A protein surface built largely from β-strands, with aromatic rings lying beside charged groups, poses a chemical problem: a binder must displace water from both and make up for the interactions that the water supplied. The target here, the PRC barrel domain of ribosome maturation factor RimM from Borreliella afzelii, presented such a surface to a 124-residue nanobody. All structures and binding outcomes below were computed, and none was measured.

Target sequence: EGEYYLGKLIGYTIVNDNRKLGEVVAFFEYLNNVFLEVKVGIKFFFIPFLSIYIGNIDAREKTIELKVLDLL

Starting nanobody sequence: QVQLVESGGGLVQAGGSLRLSCAASGFTFSIAVMGWYRQAPGKQRELVAAIYLLGKTDYGDSVKGRFTISRGNAKNTVYLQMNSLSVEDTAVYYCARARGIPRESRDERDYAYWGQGTQVTVSS

Modelled complex:
Amino acid sequence: EGEYYLGKLIGYTIVNDNRKLGEVVAFFEYLNNVFLEVKVGIKFFFIPFLSIYIGNIDAREKTIELKVLDLL
Amino acid sequence: QVQLVESGGGLVQAGGSLRLSCAASGFTFSIAVMGWYRQAPGKQRELVAAIYLLGKTDYGDSVKGRFTISRGNAKNTVYLQMNSLSVEDTAVYYCARARGIPRESRDERDYAYWGQGTQVTVSS
Repeated sequence: EGEYYLGKLIGYTIVNDNRKLGEVVAFFEYLNNVFLEVKVGIKFFFIPFLSIYIGNIDAREKTIELKVLDLL
Repeated sequence: QVQLVESGGGLVQAGGSLRLSCAASGFTFSIAVMGWYRQAPGKQRELVAAIYLLGKTDYGDSVKGRFTISRGNAKNTVYLQMNSLSVEDTAVYYCARARGIPRESRDERDYAYWGQGTQVTVSS
């Protein structure tokens, strides 16, 4: 189940090259595509939840690696 | 590298129409948030229109109902149809691409890539 796994990602930190970029605050589905909503400072961005953009998900550190920086 | 090249600008009489095009390359166009901004001499640059990857649109208040943004993903091109033009629409029009997929389309600070602009001049 992907739905309950996605709920566990709320609160995770989006990182790239050990730099913290933002925090996952929600997920949603739009036209059969899953997106993470990420807070970066006072702004919010959507990231498609696809392996071409999303790298390692570390449950111990509660981090999600972002492969493509120009999404944020 | 990202390239955005505007075309279609020119001189047009008030009440007329003009269609701008922006040819894009160097990124995955189909997931990009694209916009048109304009800047008249001595004025701040302002949003004209924005379009999201699945077709959701937003418009500046002064152009809503007169201008239409659209995208052709097969051609990597974003368009701006401008109808009922007035002298107040005279400006340099810029094609822009947002960094990522911002929830709000109206903050120009979220647009990281810009074309060189195309002049639109509306004569009375």

Residues were numbered sequentially along each chain, without an antibody numbering scheme. Each variant was compared with its parent, the best design up to that point.

Introducing isoleucine in place of Gly100 and serine in place of Asp110, both in the binder's CDR3 loop, decreased predicted affinity. Neither parent nor variant could be placed reliably on the target, so contacts offered no explanation. The starting design remained the parent.

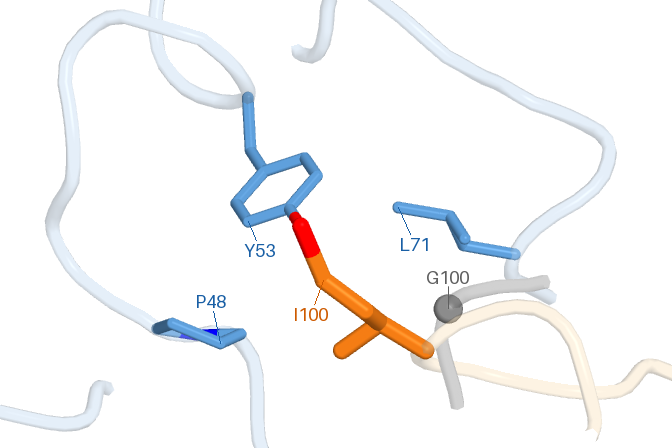
Isoleucine (orange) in place of Gly100 (gray) near target Pro48, Tyr53 and Leu71 (blue), with the parent laid onto the variant's pose. Only one of the repeated predictions is pictured each time, with dashes for its possible hydrogen bonds; some don't hold up in repeat predictions, and the text doesn't count them.

Tyrosine in place of Arg99, with asparagine in place of Ile101, seemed to leave predicted affinity about intact. CDR3 gave up a positive charge and an aliphatic side chain, but its position on the target was still uncertain, so the tie said little about either residue. Neither replacement was kept.

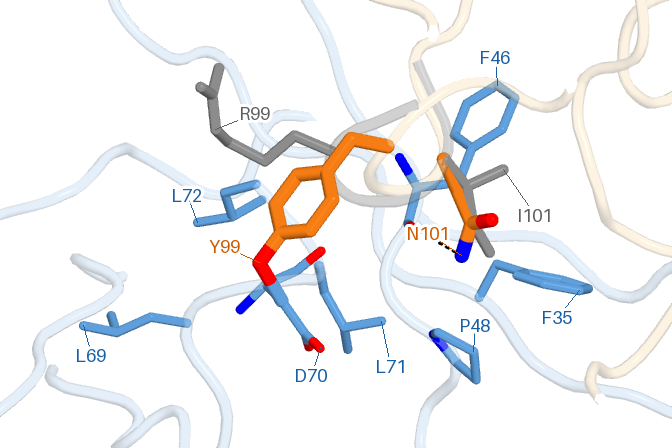
Tyrosine in place of Arg99 and asparagine in place of Ile101, near target Phe46, Pro48 and Asp70.

With glycine in place of Leu54 and leucine in place of Pro102, predicted affinity improved greatly over the parent. A well-defined complex emerged, in which Leu102 of CDR3 lay against target Lys43 and Phe45, while Gly54 of CDR2 grazed target Tyr30. Either added nonpolar contact or a less crowded CDR2 could have helped. This variant became the parent.

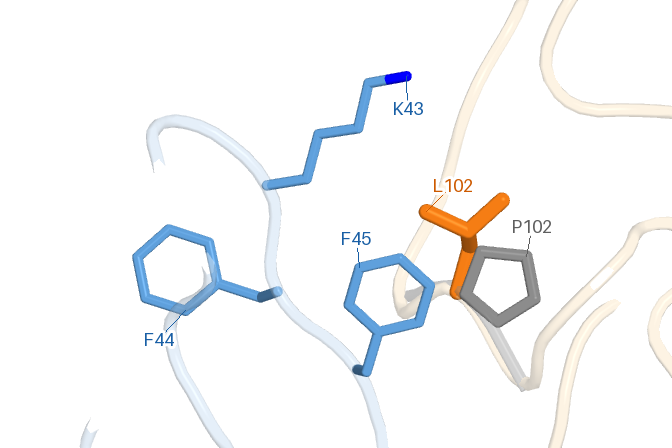
Leucine in place of Pro102, beside target Lys43, Phe44 and Phe45.

Introducing leucine in place of Ile101 and proline in place of Ala112 into CDR3 decreased computed affinity. Leu101 kept isoleucine's backbone hydrogen bond to target Phe46 and its packing against Phe46 and Pro48, and also reached Phe35. Binder Arg99 gained contacts with target Phe45 and Leu72, while position 112 had no lasting contact in either form. The added contacts did not explain the decline, and the parent stood.

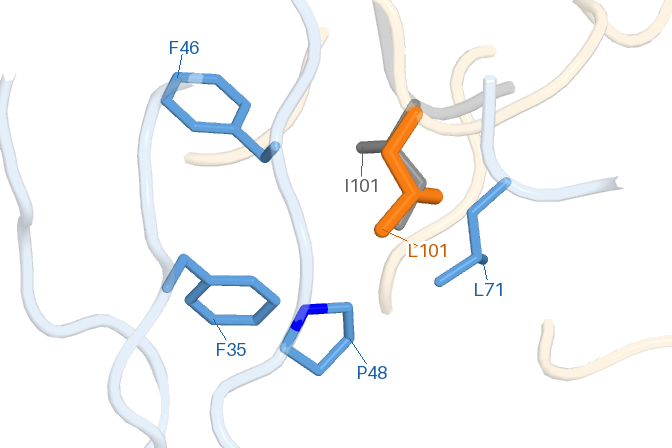
Leucine in place of Ile101, among target Phe35, Phe46, Pro48 and Leu71.

Leucine in place of Gly54 seemed to leave modelled affinity essentially intact. It turned a glancing contact with target Tyr30 into packing, without evident benefit. Because this variant differed from the start only by Leu102, that replacement appeared sufficient for the earlier gain. The parent kept Gly54.

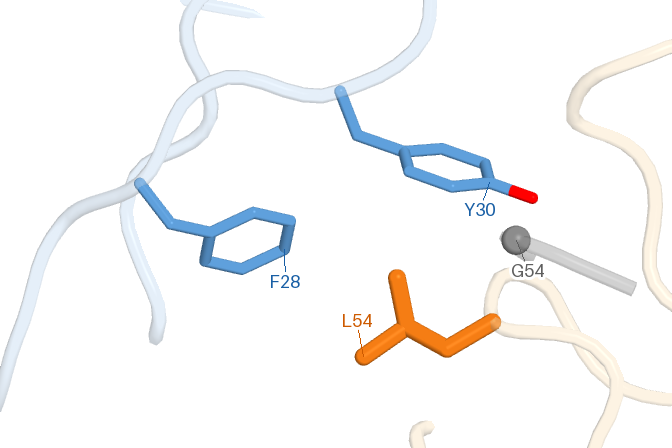
Leucine in place of Gly54, near target Phe28 and Tyr30.

With phenylalanine in place of Gly54 and leucine in place of Ile101, predicted affinity fell below the parent's. Leu101 preserved the old contacts, and the new ring met target Phe28, Tyr30 and Phe46, but binder Leu53 lost its hold on the first two. The ring may have displaced a useful neighbor, although Leu101 could also have been costly. Both were discarded.

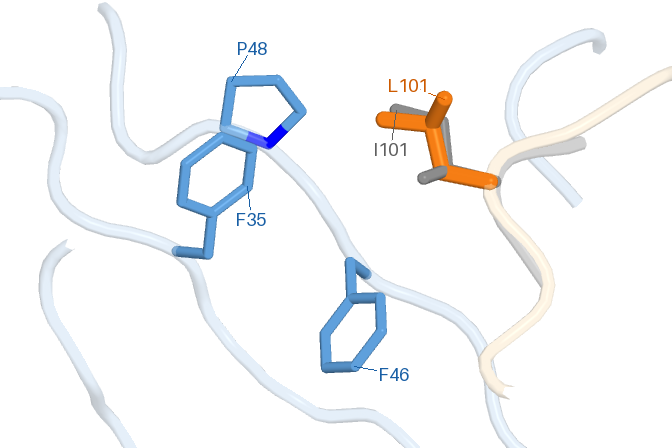
Leucine in place of Ile101, beside target Phe35, Phe46 and Pro48.

Introducing threonine in place of Leu53 into CDR2 sharply decreased predicted affinity. Leucine had touched four target rings, Phe28, Tyr30, Phe35 and Phe46, whereas threonine reached only Tyr30. This single replacement suggested that a shorter, more polar side chain could not cover the aromatic cluster. Leu53 was retained.

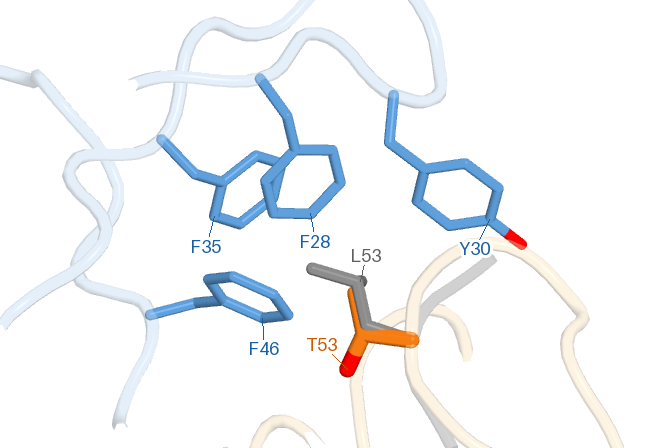
Threonine in place of Leu53, facing target Phe28, Tyr30, Phe35 and Phe46.

Proline in place of Leu53, with aspartate in place of Leu102, seemed to diminish computed affinity severely. The leucines had covered the target's aromatic cluster and its Lys43 and Phe45, respectively, and without them no dependable complex was found. Proline has less reach and aspartate is costly to bury, so either could have been responsible. The parent was unchanged.

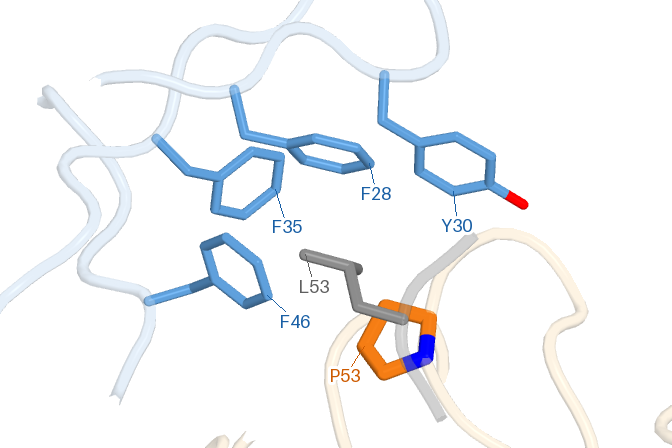
Proline in place of Leu53, laid onto the parent's pose near target Phe28, Tyr30, Phe35 and Phe46.

With leucine in place of Ile101 and tryptophan in place of Arg103, predicted affinity dropped far below the parent's. Arg103 of CDR3 had formed a salt bridge with target Glu37, made a backbone hydrogen bond with Phe44 and rested against Phe44 and Phe46. Tryptophan's bulk and lack of charge plausibly disrupted this arrangement, though its effect was not isolated. The variant had no reliable placement and was dropped.

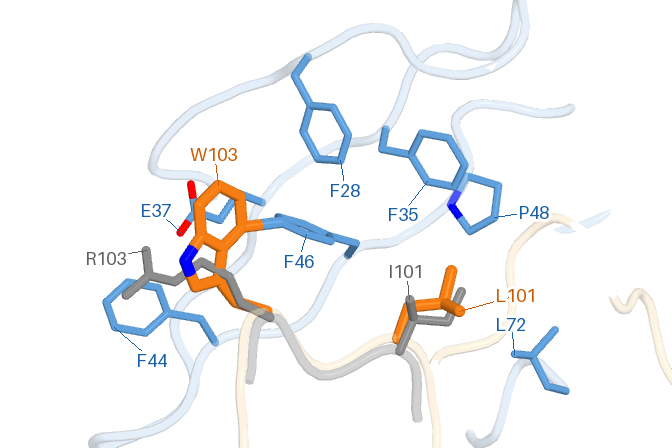
Leucine in place of Ile101 and tryptophan in place of Arg103, near target Glu37, Phe44, Phe46 and Pro48.

Introducing arginine in place of Ile101 and asparagine in place of Arg103 greatly decreased expected affinity and left the binding geometry unresolved. In the parent's arrangement, the positive charge would have moved from target Glu37 toward nonpolar Phe46 and Pro48. Preserving the loop's net charge was apparently not enough, and the parent stayed.

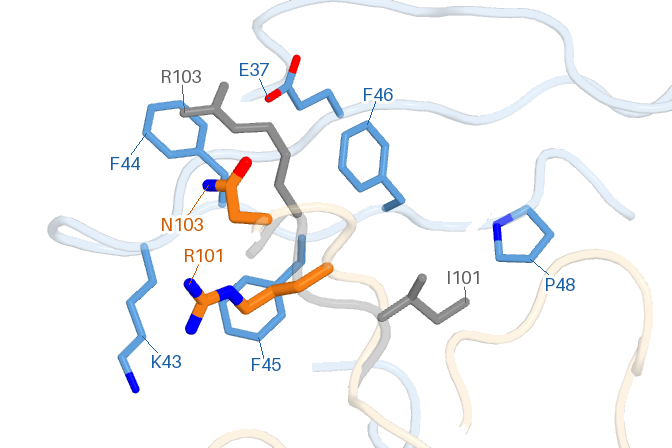
Arginine in place of Ile101 and asparagine in place of Arg103, near target Glu37, Phe44, Phe46 and Pro48.

Glutamate in place of both Ile31 and Leu53 seemed to diminish predicted affinity drastically. Ile31 of CDR1 had leaned on target Phe35, one of the four rings that binder Leu53 touched. Carboxylates would probably have lost hydration there without finding a compensating charge. No convincing complex emerged, and the variant was set aside.

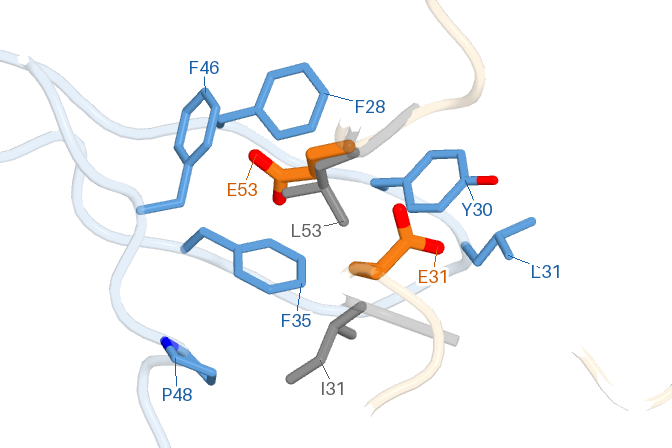
Glutamate in place of Ile31 and Leu53, laid onto the parent's pose near target Phe28, Tyr30, Phe35 and Phe46.

With aspartate in place of Gly55 and proline in place of Leu102, computed affinity improved over the parent. Asp55 of CDR2 only brushed target Tyr30, as glycine had, while Pro102 kept the contact with target Phe45 but not Lys43. These contacts did not explain the gain, although both replacements may have steadied their loops. Leu102 was evidently dispensable in this background, and the variant became the parent.

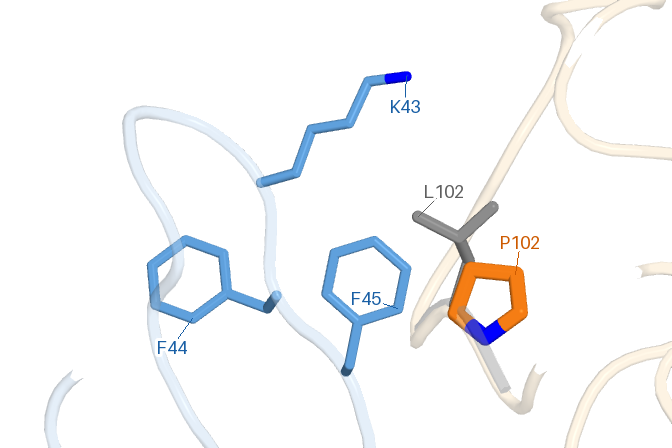
Proline in place of Leu102, beside target Lys43, Phe44 and Phe45.

Introducing phenylalanine in place of Leu53 and tryptophan in place of Ile101 decreased the binder's predicted affinity. Phe53 met the same four rings as leucine, Trp101 added target Tyr53 and Leu71 to the old contacts, and binder Ile31 gained target Tyr30. The larger side chains perhaps fitted less comfortably despite touching more of the target. Neither was carried forward.

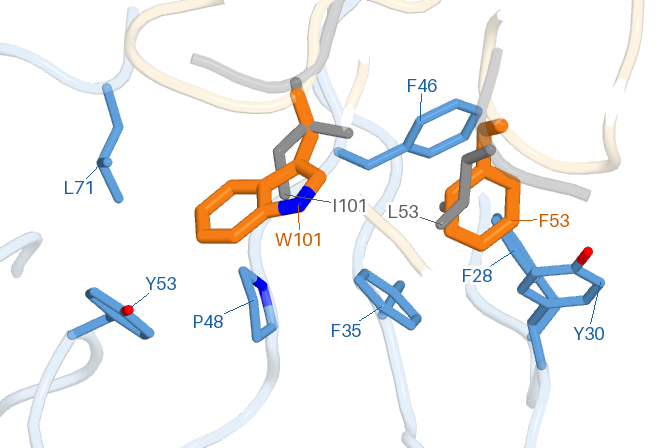
Phenylalanine in place of Leu53 and tryptophan in place of Ile101, near target Phe28, Phe46, Tyr53 and Leu71.

Tryptophan in place of Ser30, with valine in place of Ile31, seemed to leave modelled affinity roughly intact. In CDR1, serine had skimmed target Tyr30 and Leu31; tryptophan packed against both, as well as Asn33 and Phe35, and valine still met Phe35. Possibly offsetting this, binder Arg99 lost contact with target Asp70, and binder Asp107 lost its salt bridge to target Lys43. The parent was retained.

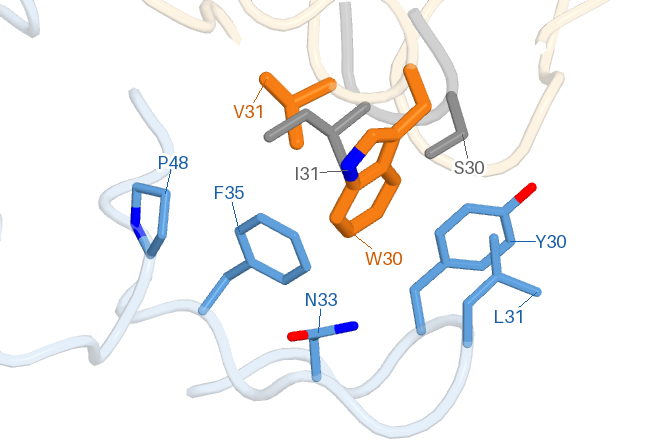
Tryptophan in place of Ser30 and valine in place of Ile31, near target Tyr30, Leu31, Asn33 and Phe35.

With proline in place of Asp55, predicted affinity rose above the parent's. Both residues made only marginal contact with target Tyr30, so direct packing did not account for the difference. Proline restricts backbone rotation and may have held CDR2 in a shape suited to binding. This variant became the parent.

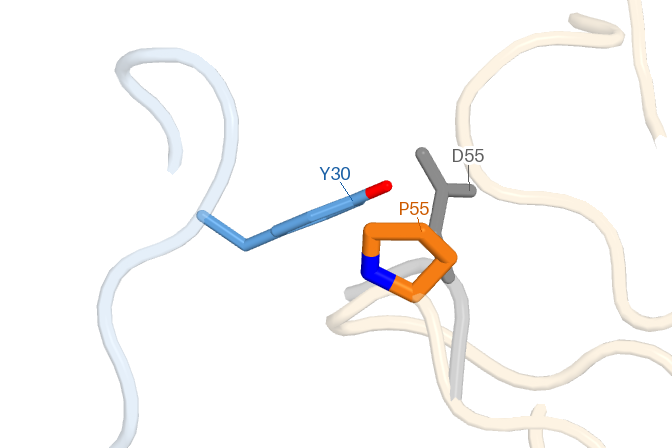
Proline in place of Asp55, near target Tyr30.

Introducing methionine in place of Pro55 and glutamine in place of Arg103 greatly decreased computed affinity. Met55 scarcely met target Tyr30, like proline before it. Gln103 preserved arginine's backbone bond and packing, but offered target Glu37 a hydrogen bond instead of a salt bridge, and binder Asp107 lost its pairing with target Lys43. Weaker electrostatics and a looser CDR2 could both have contributed. The parent stood.

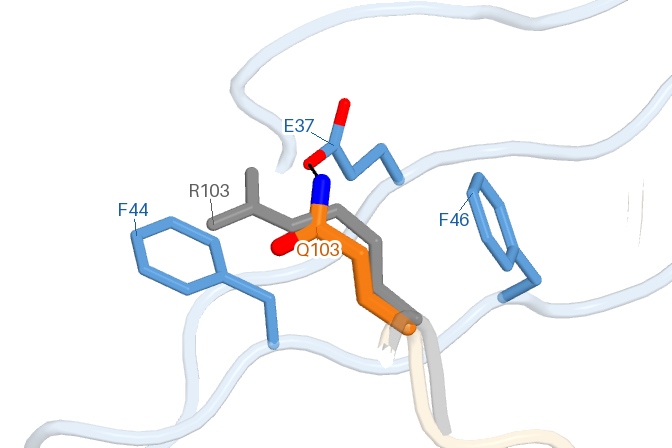
Glutamine in place of Arg103, beside target Glu37, Phe44 and Phe46.

Proline in place of Gly54, with leucine in place of Ile101, seemed to diminish predicted affinity. Pro54 took over target Phe28 from binder Leu53, Pro55 settled against target Tyr30, and Leu101 added target Phe35. Disturbance of Leu53 or the altered branching at position 101 might have outweighed the new contacts. Neither replacement was kept.

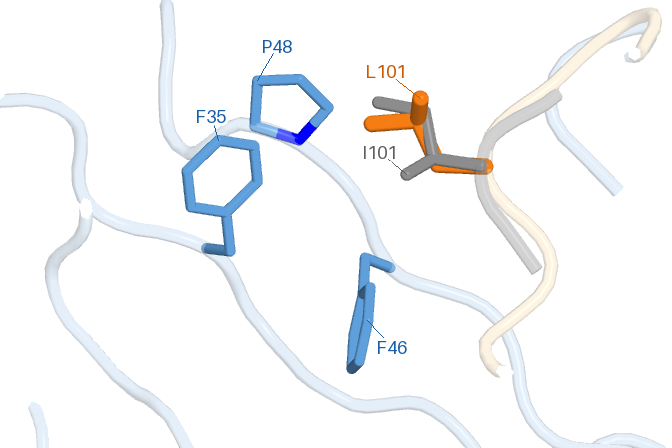
Leucine in place of Ile101, near target Phe35, Phe46 and Pro48.

With serine in place of Ile31 and lysine in place of Arg99, expected affinity fell far below the parent's, and the complex could no longer be modelled reliably. Serine lacked the nonpolar bulk that had met target Phe35, while lysine kept the charge but not the shape of the arginine beside target Asp70. Either loss could have mattered, and the variant was rejected.

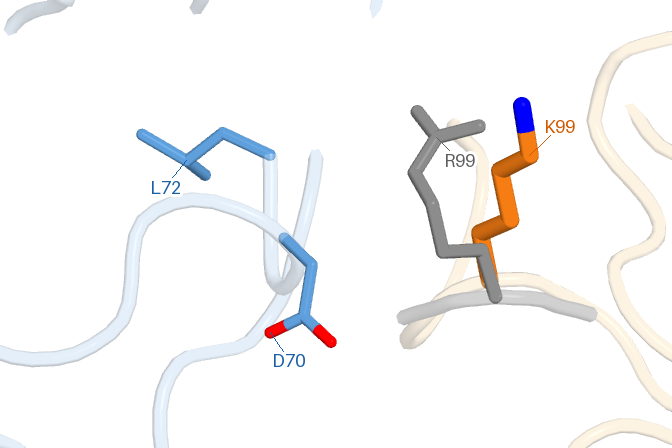
Lysine in place of Arg99, laid onto the parent's pose near target Asp70 and Leu72.

The best design overall was the variant that introduced Pro55. It differed from the start only by glycine in place of Leu54 and proline in place of Gly55, yet had far higher predicted affinity and a confidently modelled interface.

Final nanobody sequence: QVQLVESGGGLVQAGGSLRLSCAASGFTFSIAVMGWYRQAPGKQRELVAAIYLGPKTDYGDSVKGRFTISRGNAKNTVYLQMNSLSVEDTAVYYCARARGIPRESRDERDYAYWGQGTQVTVSS

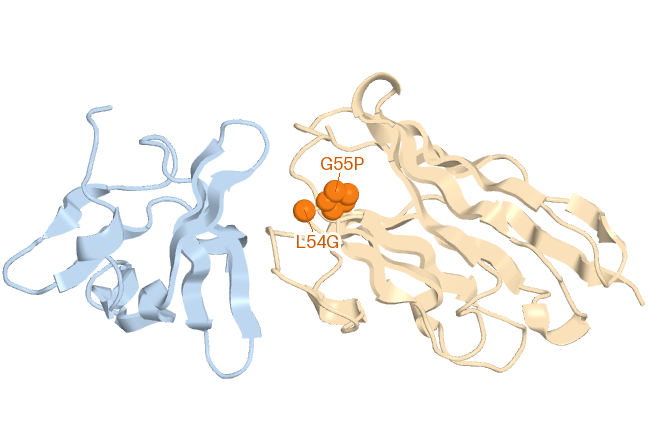
The final complex, with the target pale blue, the binder pale orange and the side chains that differ from the start as orange spheres.

Taken together, the predictions favored medium-sized aliphatic side chains against the target's rings: binder Leu53 across Phe28, Tyr30, Phe35 and Phe46, binder Ile31 on Phe35, and binder Ile101 on Phe46 and Pro48. Valine appeared tolerable at position 31 alongside Trp30, and either proline or leucine at 102 could cover target Phe45. Binder residues 101 and 103 also paired their backbones with the target strand at Phe46 and Phe44.

Around this core, the predictions favored complementary charges, with binder Arg103 at target Glu37, binder Asp107 and Asp110 at target Lys43, and binder Arg99 against target Asp70. They also favored proline at 55, probably for loop shape. They disfavored variants that made position 31 or 53 polar, removed the charge at 103, put aromatic bulk at both 53 and 101, or drew Leu53 away from its partners. Every variant containing Leu101 fared worse, although it was never tried alone, and touching more of the target did not by itself raise predicted affinity.